The target is a 4-hydroxybenzoyl-CoA thioesterase from Novosphingobium. The site is an exposed strand edge, together with a neighboring helix and nearby loops.

Target sequence: MIFETSTQVRFAHVDPAGIVFYPRYFEMVNGAVEDWFAQSLGASFKTMHIDGGYGTPTVKLEVTFLSPSRLGDELTIRITPRVLGRTSCHINVVFTGEGRDRLNADIVLVCMDLNDHKARPWPDFIREKIAAQLVEAPSQA

Starting binder, a 92-residue minibinder: HNPPKKPSLKIRIIIELDDDGPPKLVIEFDFDDPTGLSDPLFAKVLELLHKFVKQGNYTEEKIKELAEVIRKEFANRGVNVEELVIVVEISQ

Folding the sequences together gives this model.
């Protein structure tokens, strides 16, 4: 199962030439990840922080800027979990528009205990939901 | 006794440039202690990398300037950068 959302490139996202800035893409990615957790994994960031005492910082970003996105473009953002570790999750994020890939990002998320700021195992219910979405691409068992 | 703990991390940045293709950026932090990471800090690093790529001068002097600015941004947020490696790879 693939989580999908969409956005439109607005004036605030672009440079004077009308091309999307790199940090604006990252802000869109972060919003999509937060929505993925809330809508697909059943874990809003508020509930994770307030009730669970854990967060999910990004520790690695590998991004290829495949083609420019311009003011007014309609972008589809797709999240695919690729690898589920004990304390980490590798996800792929793709932006497409007009049938073209605009950005491909590989991201590593870590589950972090907010009290001691160390990596911790994912809660079982999150682990189970992520595992169900990565049936085609498990890492080493 | 408990020695003071201070957020500290190692950063590896790879910028891959190709005459015919778009740039690729890899930003990797040490997983053992992610406490110094934040979304605004990632966004700031990407802003600095975007400007660096656009200016088109990839000399050792410019890479050193980029490293100094990155260290300053992390220091301003109370994060000690224990190691910072920036690699620029140019394909022809």
């Amino acid at each position: 199962m693939i989580f999908e959302t969409s956005t439109q490139v607005r004036f605030a996202h672009v440079d004077p030439a009308g091309i999307v800035f790199y940090p604006r893409y990252f802000e869109m990615v972060n919003g999509a990840v937060e929505d993925w957790f809330a809508q697909s994994l059943g874990a809003s960031f508020k509930t994770m922080h307030i009730d669970g005492g854990y967060g999910t910082p990004t520790v690695k970003l590998e991004v290829t800027f495949l083609s420019p996105s311009r003011l007014g473009d309609e972008l589809t953002i797709r999240i695919t979990p690729r690898v589920l570790g004990r304390t980490s999750c590798h996800i792929n994020v793709v932006f497409t528009g007009e049938g073209r890939d605009r950005l491909n990002a590989d991201i590593v998320l870590v589950c972090m205990d907010l009290n001691d700021h160390k990596a911790r195992p994912w809660p079982d219910f999150i682990r189970e939901k992520i595992a169900a979405q990565l049936v085609e691409a498990p890492s080493q068992a | 006794h408990n020695p003071p703990k201070k957020p500290s991390l190692k950063i590896r940045i790879i910028i891959e440039l190709d005459d015919d293709g778009p740039p690729k950026l890899v930003i990797e932090f040490d997983f053992d202690d992610p406490t110094g990471l934040s979304d605004p800090l990632f966004a700031k690093v990407l802003e600095l990398l975007h400007k660096f790529v656009k200016q088109g001068n990839y000399t050792e002097e410019k890479i050193k300037e980029l490293a100094e600015v990155i260290r300053k941004e992390f220091a301003n947020r109370g994060v000690n950068v224990e190691e910072l490696v920036i690699v620029v790879e140019i394909s022809q």

All structures and effects here are computed, and none rests on a binding measurement.

The binder pairs its second strand with target V59 to F65 and lays its first helix against target Y22, P23 and F26. Each variant is made from the reference, the best design so far, and compared with it. Residues belong to the binder unless marked as the target's.

What does L37Y+F42H do? Loop residue L37 has no steady contact, while helix residue F42 rests on target F26, T58, V59 and L61.

Prediction: The pair is expected to reduce affinity sharply. Y37 stays unengaged and H42 keeps only target F26, suggesting that a smaller, polar ring fills this hydrophobic patch poorly.

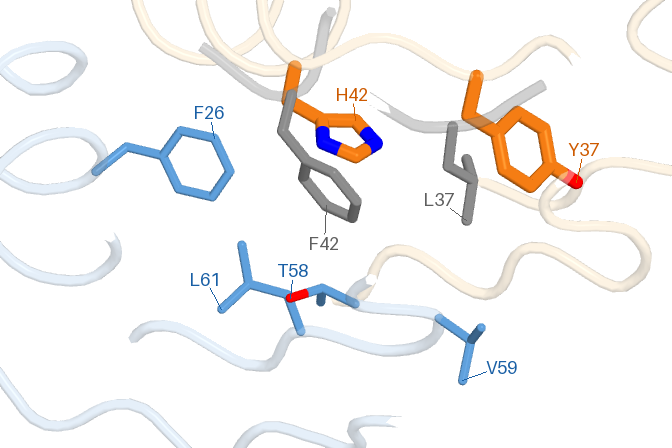
L37Y+F42H near target F26, T58, V59 and L61, with old side chains gray, new ones orange and target residues blue. Throughout, dashed lines are the polar contacts of just the one model drawn; the description keeps to bonds found in a majority of the models.

How does A43G+E47N fare? In the helix, A43 grazes target P23 and F26, and E47 leans on target P23.

Prediction: It underperforms in silico. Both positions still reach target P23, but G43 loses target F26. Glycine may also weaken the helix.

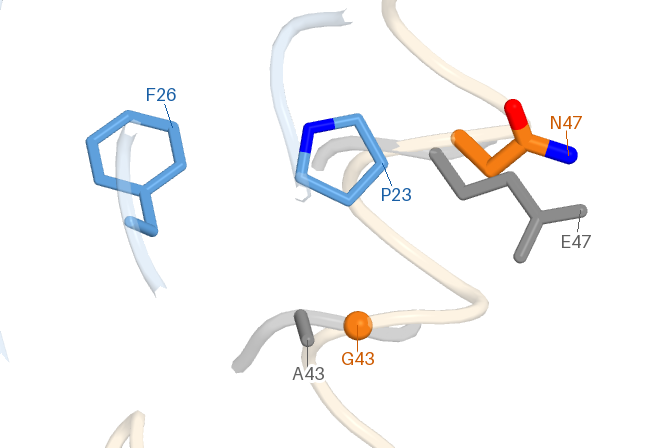
A43G+E47N beside target P23 and F26.

What about P34Q+L46S? Loop residue P34 brushes target M112 and H117; helix residue L46 nestles among target Y22, P23, F26 and L61.

Prediction: These changes are predicted to destabilize the complex greatly. Q34 makes only glancing contacts, S46 loses target F26 and L61, and a backbone hydrogen bond to target V59 disappears. Serine probably leaves a hydrophobic space unfilled.

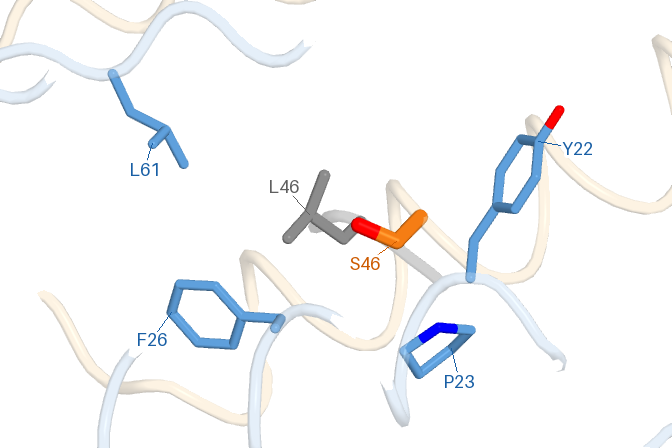
L46S with target Y22, P23, F26 and L61.

What follows from I27K+H50R? The I27 backbone bonds to target L61, and helix residue H50 lies against target F21 and Y22.

Prediction: The variant underperforms badly in silico and cannot be placed reliably on the target. Long cationic side chains may suit this nonpolar region poorly, though neither is tested alone.

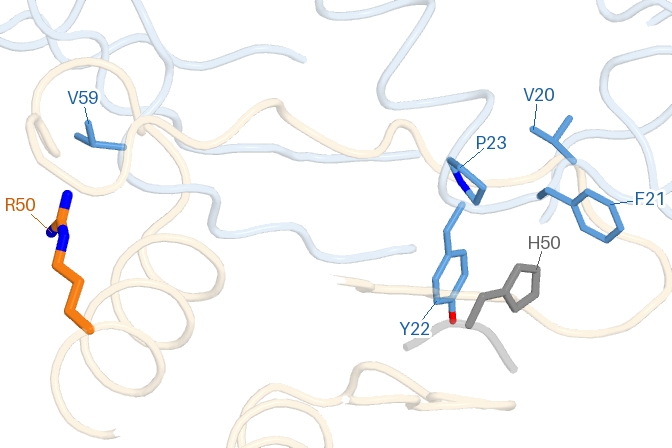
H50R overlaid on the reference pose, near target F21 and Y22.

How about T35Q+H50W? Loop residue T35 skims target H117, while H50 meets target F21 and Y22.

Prediction: This combination is expected to reduce affinity. Q35 settles against target H117 and W50 keeps both aromatic neighbors, but L25 loses its packing with target V63. The contacts offer no clear explanation.

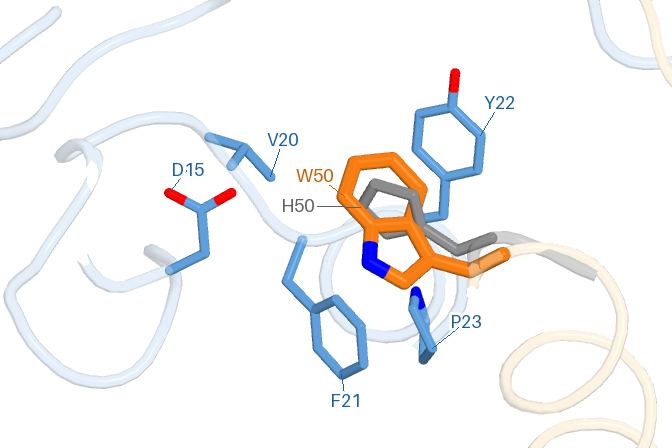
H50W near target D15, F21 and Y22.

What happens with L25Q+H50Y? Strand residue L25 touches target Y22, V63 and F65 and bonds to the target V63 backbone; H50 adjoins target F21 and Y22.

Prediction: A large destabilization of the complex is predicted. Q25 hydrogen-bonds to target Y22 and Y50 to target D15, but the binder shifts and its strand pairs out of the original register. Losing a nonpolar anchor at 25 may allow the slip.

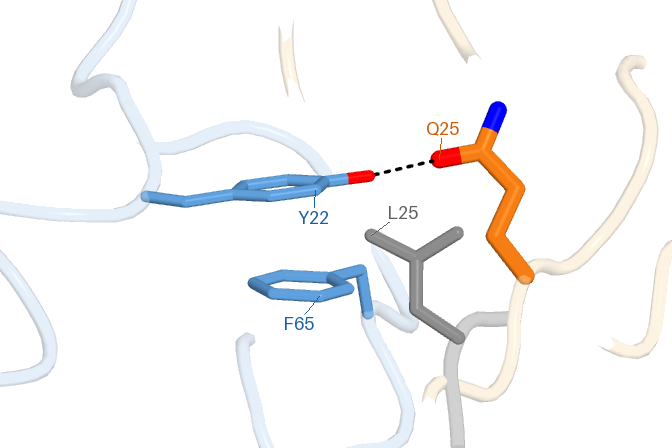
L25Q with target Y22 and F65, the old binder overlaid on the new pose.

Where does P23H+K24Q lead? Just before the strand, P23 bonds to the target F65 backbone, and K24 forms a salt bridge with target E62.

Prediction: In silico, it underperforms. H23 only grazes target T64 and F65, and Q24 turns to target T64. The lost backbone bond and charge pair are plausible causes.

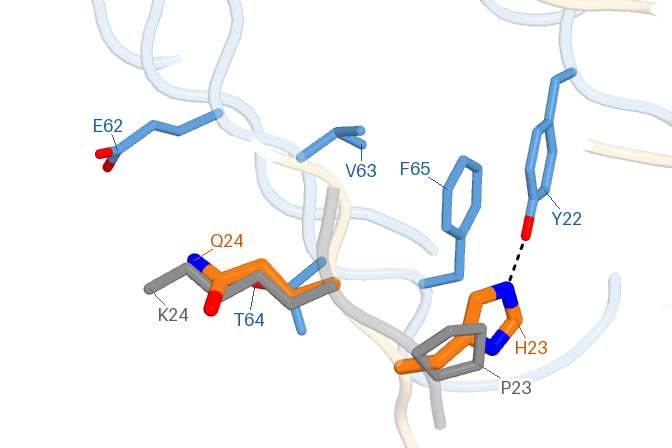
P23H+K24Q along target E62 to F65.

What comes of P34F+H50Q? P34 lightly meets target M112 and H117, and H50 sits on target F21 and Y22.

Prediction: The pair is expected to enhance affinity and becomes the reference. F34 spreads over target V59, V110, M112, H117, K118 and A119, and forms a backbone bond with target H117. Q50 keeps its neighbors and adds a hydrogen bond to the target Y22 backbone. Filling a largely nonpolar recess probably helps, as may the new bonds.

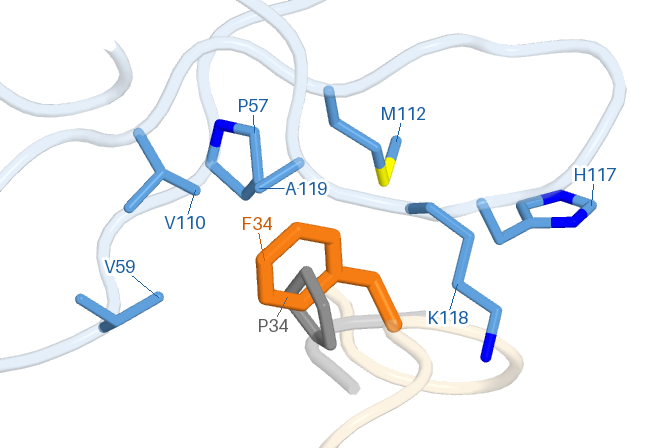
P34F among target V59, V110, M112 and H117 to A119.

What is the effect of L25D+L46W? L25 contacts target Y22 and F65, while L46 fits among target Y22, P23, F26 and L61.

Prediction: The changes are predicted to destabilize the complex severely, and no dependable binding arrangement emerges. Burying a charge at 25 or crowding position 46 could each be responsible.

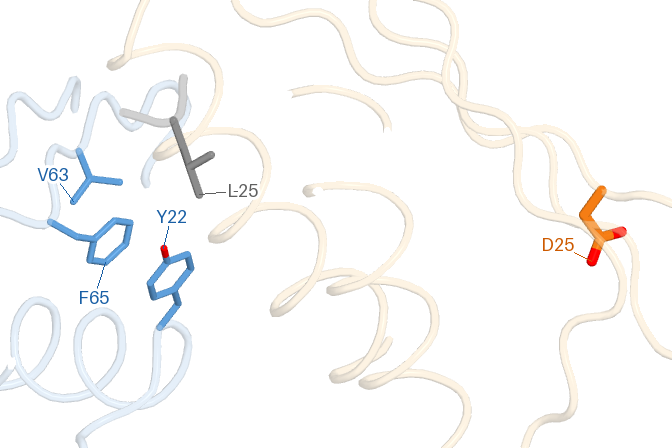
L25D overlaid on the reference pose, beside target Y22, V63 and F65.

How does P23G+F34V compare? P23 bonds to the target F65 backbone, and F34 occupies the recess by target V110 and M112.

Prediction: It underperforms the reference in silico. G23 keeps its bond, but V34 merely brushes target H117. Valine seems too short for the recess, and glycine may loosen its own loop.

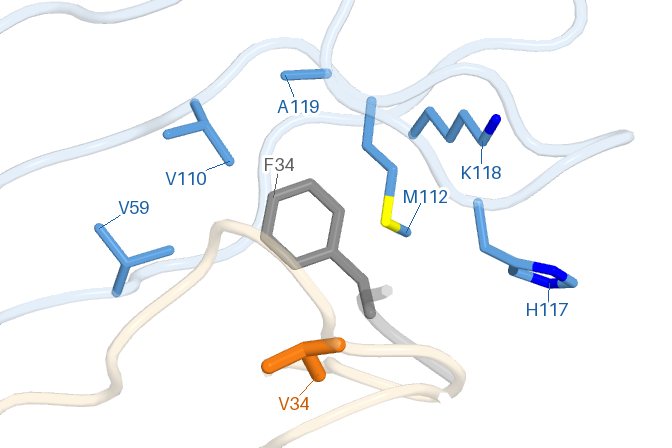
F34V near target V110, M112 and H117.

What does L25Y+E28P bring? Along the strand, L25 touches target Y22 and F65, and E28 lies against target K60.

Prediction: The variant is expected to reduce affinity substantially. Y25 keeps those contacts and adds target V63, while P28 hardly reaches target K60. Proline may distort the strand, though tyrosine's bulk could also cost.

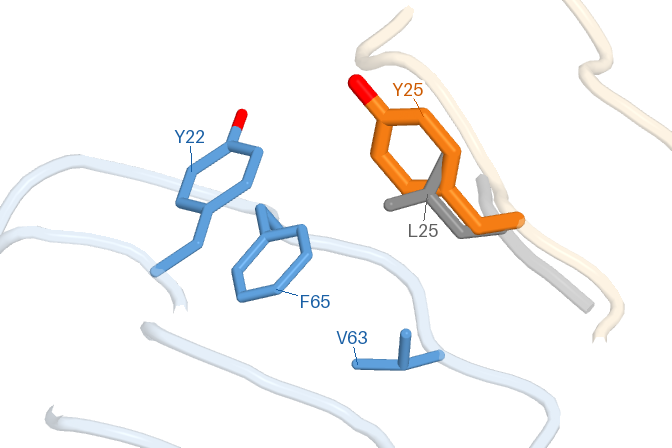
L25Y with target Y22, V63 and F65.

And K24F+D32L? K24 pairs with target E62, and loop residue D32 just reaches target K118.

Prediction: It underperforms by a wide margin in silico. F24 lies on target E62 and V63, and L32 skims target H117 and K118. Nonpolar contact apparently fails to replace the salt bridge and the nearby complementary charge.

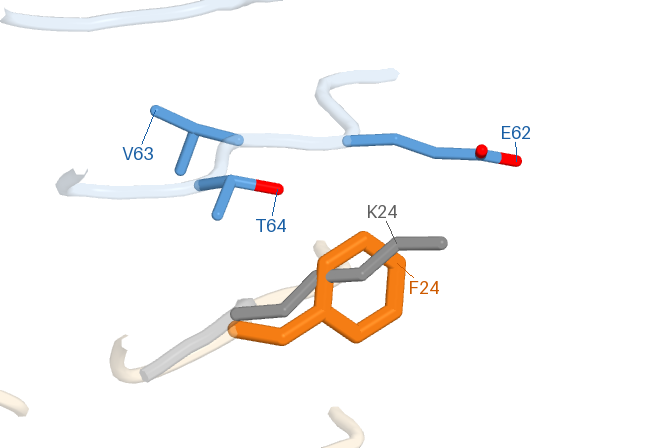
K24F beside target E62, V63 and T64.

What results from D39N+A43I? In the helix, D39 touches target F26 and hydrogen-bonds to target N30; A43 grazes target P23 and F26.

Prediction: Together they are predicted to stabilize the complex, and both enter the reference. N39 keeps target F26 but loses the hydrogen bond, I43 presses on target F26 and E27, and S38 gains a bond to the target T58 backbone. Fuller packing between the helices may outweigh what is lost, including F34's contacts with target K118 and A119.

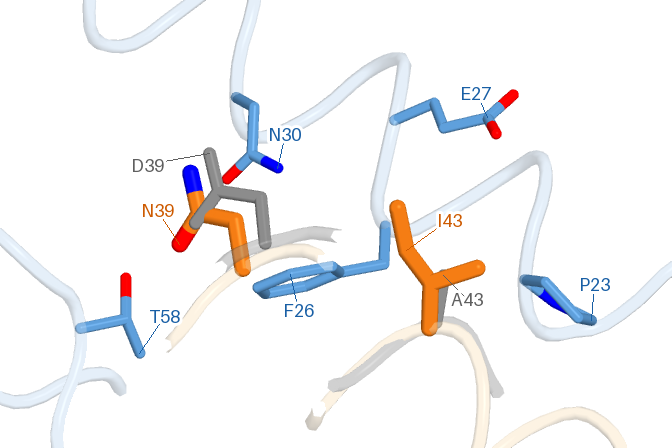
D39N+A43I near target F26, E27 and N30.

How does F29I+I43F turn out? Strand residue F29 bonds to the target V59 backbone, and I43 covers target F26 and E27.

Prediction: Expect this pair to reduce affinity markedly. I29 bonds to target L61 instead, F43 trades target F26 for target P23, and the S38 bond goes. Altered strand pairing or an oversized ring may unseat the helix.

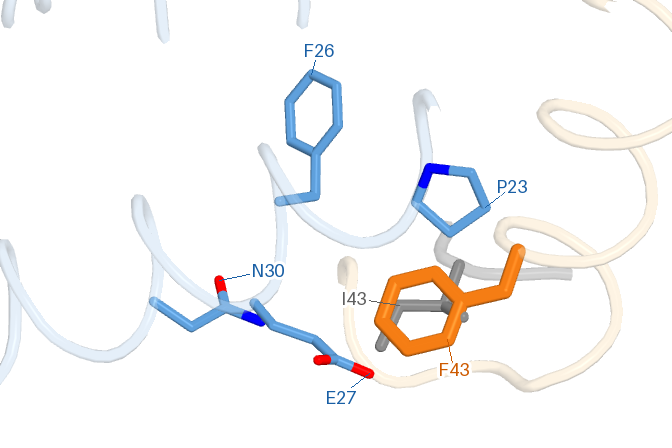
I43F by target P23, F26 and E27.

What should we make of P22I+F42H? Loop residue P22 rests on target T64 and L66; F42 contacts target F26 and T58 through L61.

Prediction: The variant heavily underperforms in silico. I22 makes only light contacts. H42 bonds to the target T58 backbone but loses target V59, K60 and L61, again suggesting that this spot prefers a nonpolar ring.

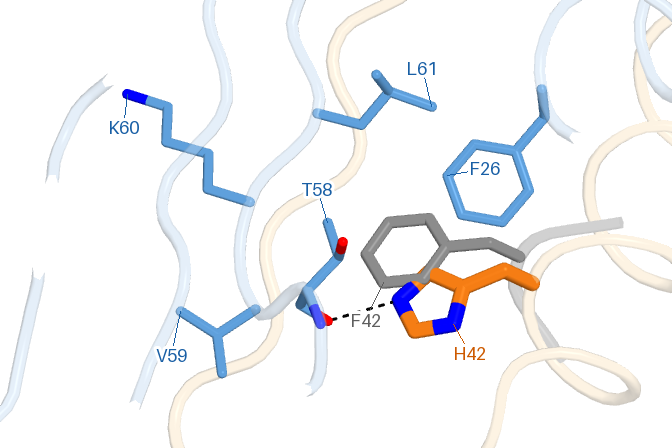
F42H with target F26 and T58 to L61.

What does V53A+K54E do? Farther along the helix, V53 lightly touches target Y22, and K54 target D15.

Prediction: The pair is predicted to destabilize the complex strongly. Neither new residue holds a steady contact, and F42 loses target V59. Repulsion between E54 and target D15 may contribute, but such light contacts hardly explain the size of the effect.

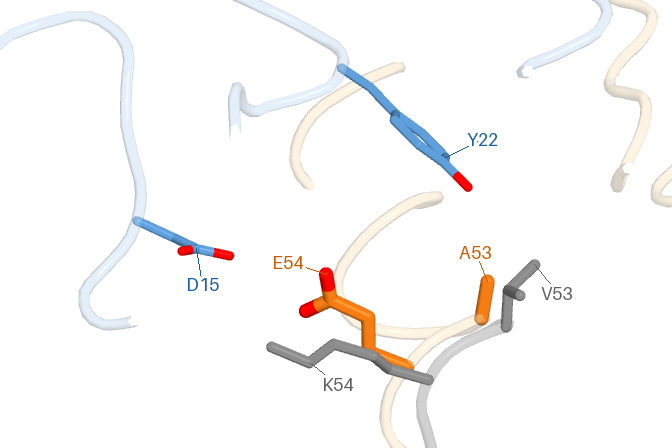
V53A+K54E near target D15 and Y22.

How does L25I+L37N perform? L25 meets target Y22 and F65 and bonds to the target V63 backbone; L37 has no lasting partner.

Prediction: It outperforms in silico and becomes the reference. I25 keeps the same contacts and N37 remains free, while F31 regains target V59 and D33 forms a salt bridge with target K118. Isoleucine's strand preference and a more polar loop may help, but their shares are unknown.

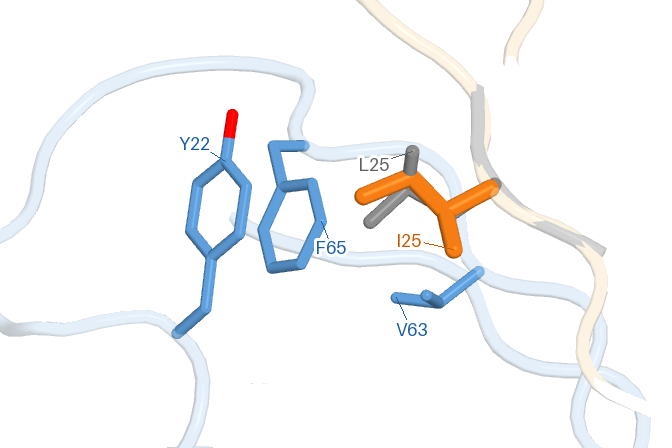
L25I beside target Y22, V63 and F65.

What happens with P23D+K24S? P23 bonds to the target F65 backbone, and K24 pairs with target E62.

Prediction: These changes are expected to reduce affinity greatly. D23 keeps its backbone bond and adds a hydrogen bond to target Y22, while S24 bonds to target T64. These apparently cannot offset the lost salt bridge and F34's weakened hold on its recess.

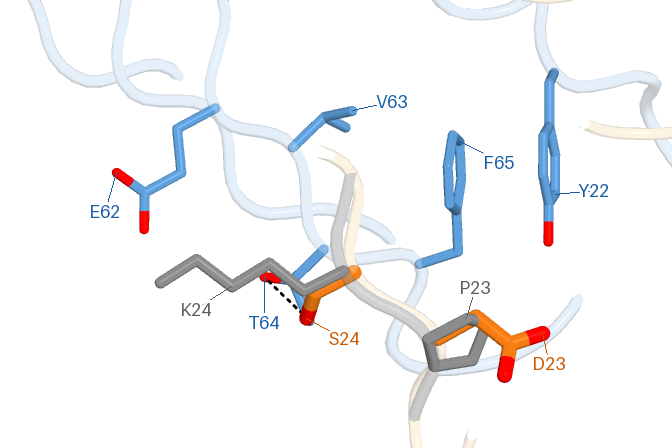
P23D+K24S with target Y22 and E62 to F65.

What about P22V+E47D? P22 lies on target T64 and L66, and E47 now only grazes target P23.

Prediction: Computed affinity is essentially unchanged, so the reference stays. V22 and D47 make light contacts, and F34 loses its backbone bond. These peripheral positions seem to tolerate modest changes.

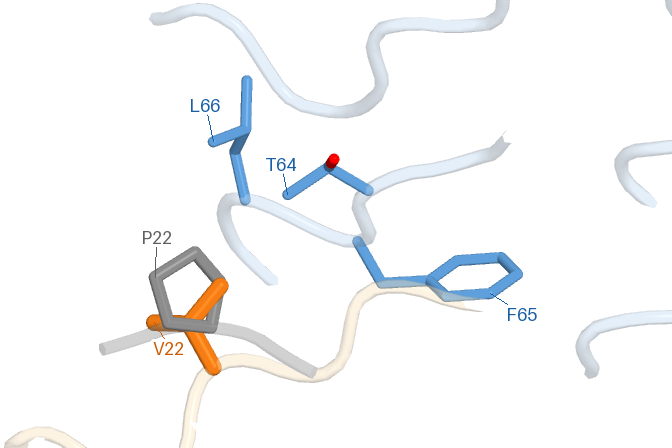
P22V near target T64, F65 and L66.

The best design overall carries L25I+P34F+L37N+D39N+A43I+H50Q and far outperforms the start in silico, with a confidently modelled interface.

Final sequence: HNPPKKPSLKIRIIIELDDDGPPKIVIEFDFDDFTGNSNPLFIKVLELLQKFVKQGNYTEEKIKELAEVIRKEFANRGVNVEELVIVVEISQ

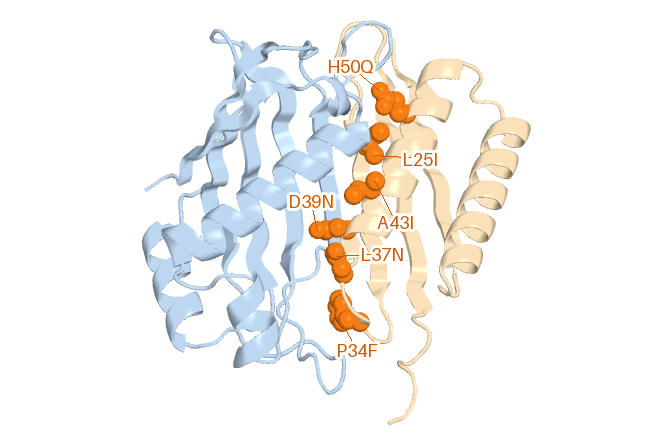
The final complex, with the target pale blue, the binder pale orange and side chains that differ from the start as orange spheres.

For this target, the predictions favor an undistorted strand whose backbone at 23, 25, 27 and 29 pairs with target F65, V63, L61 and V59. They favor an aliphatic side chain at 25, lysine at 24 facing target E62, and phenylalanine at 34 in the recess by target V110 and M112. On the helix, they favor F42, I43 and L46 around target F26, with glutamine at 50 reaching the target Y22 backbone.

Because changes came in pairs, individual roles remain inferences. The predictions argue against polar replacements at 25, 42 and 46, extra bulk at 46, a small residue at 34, proline within the strand, and removing the positive charge at 24 or reversing it at 54.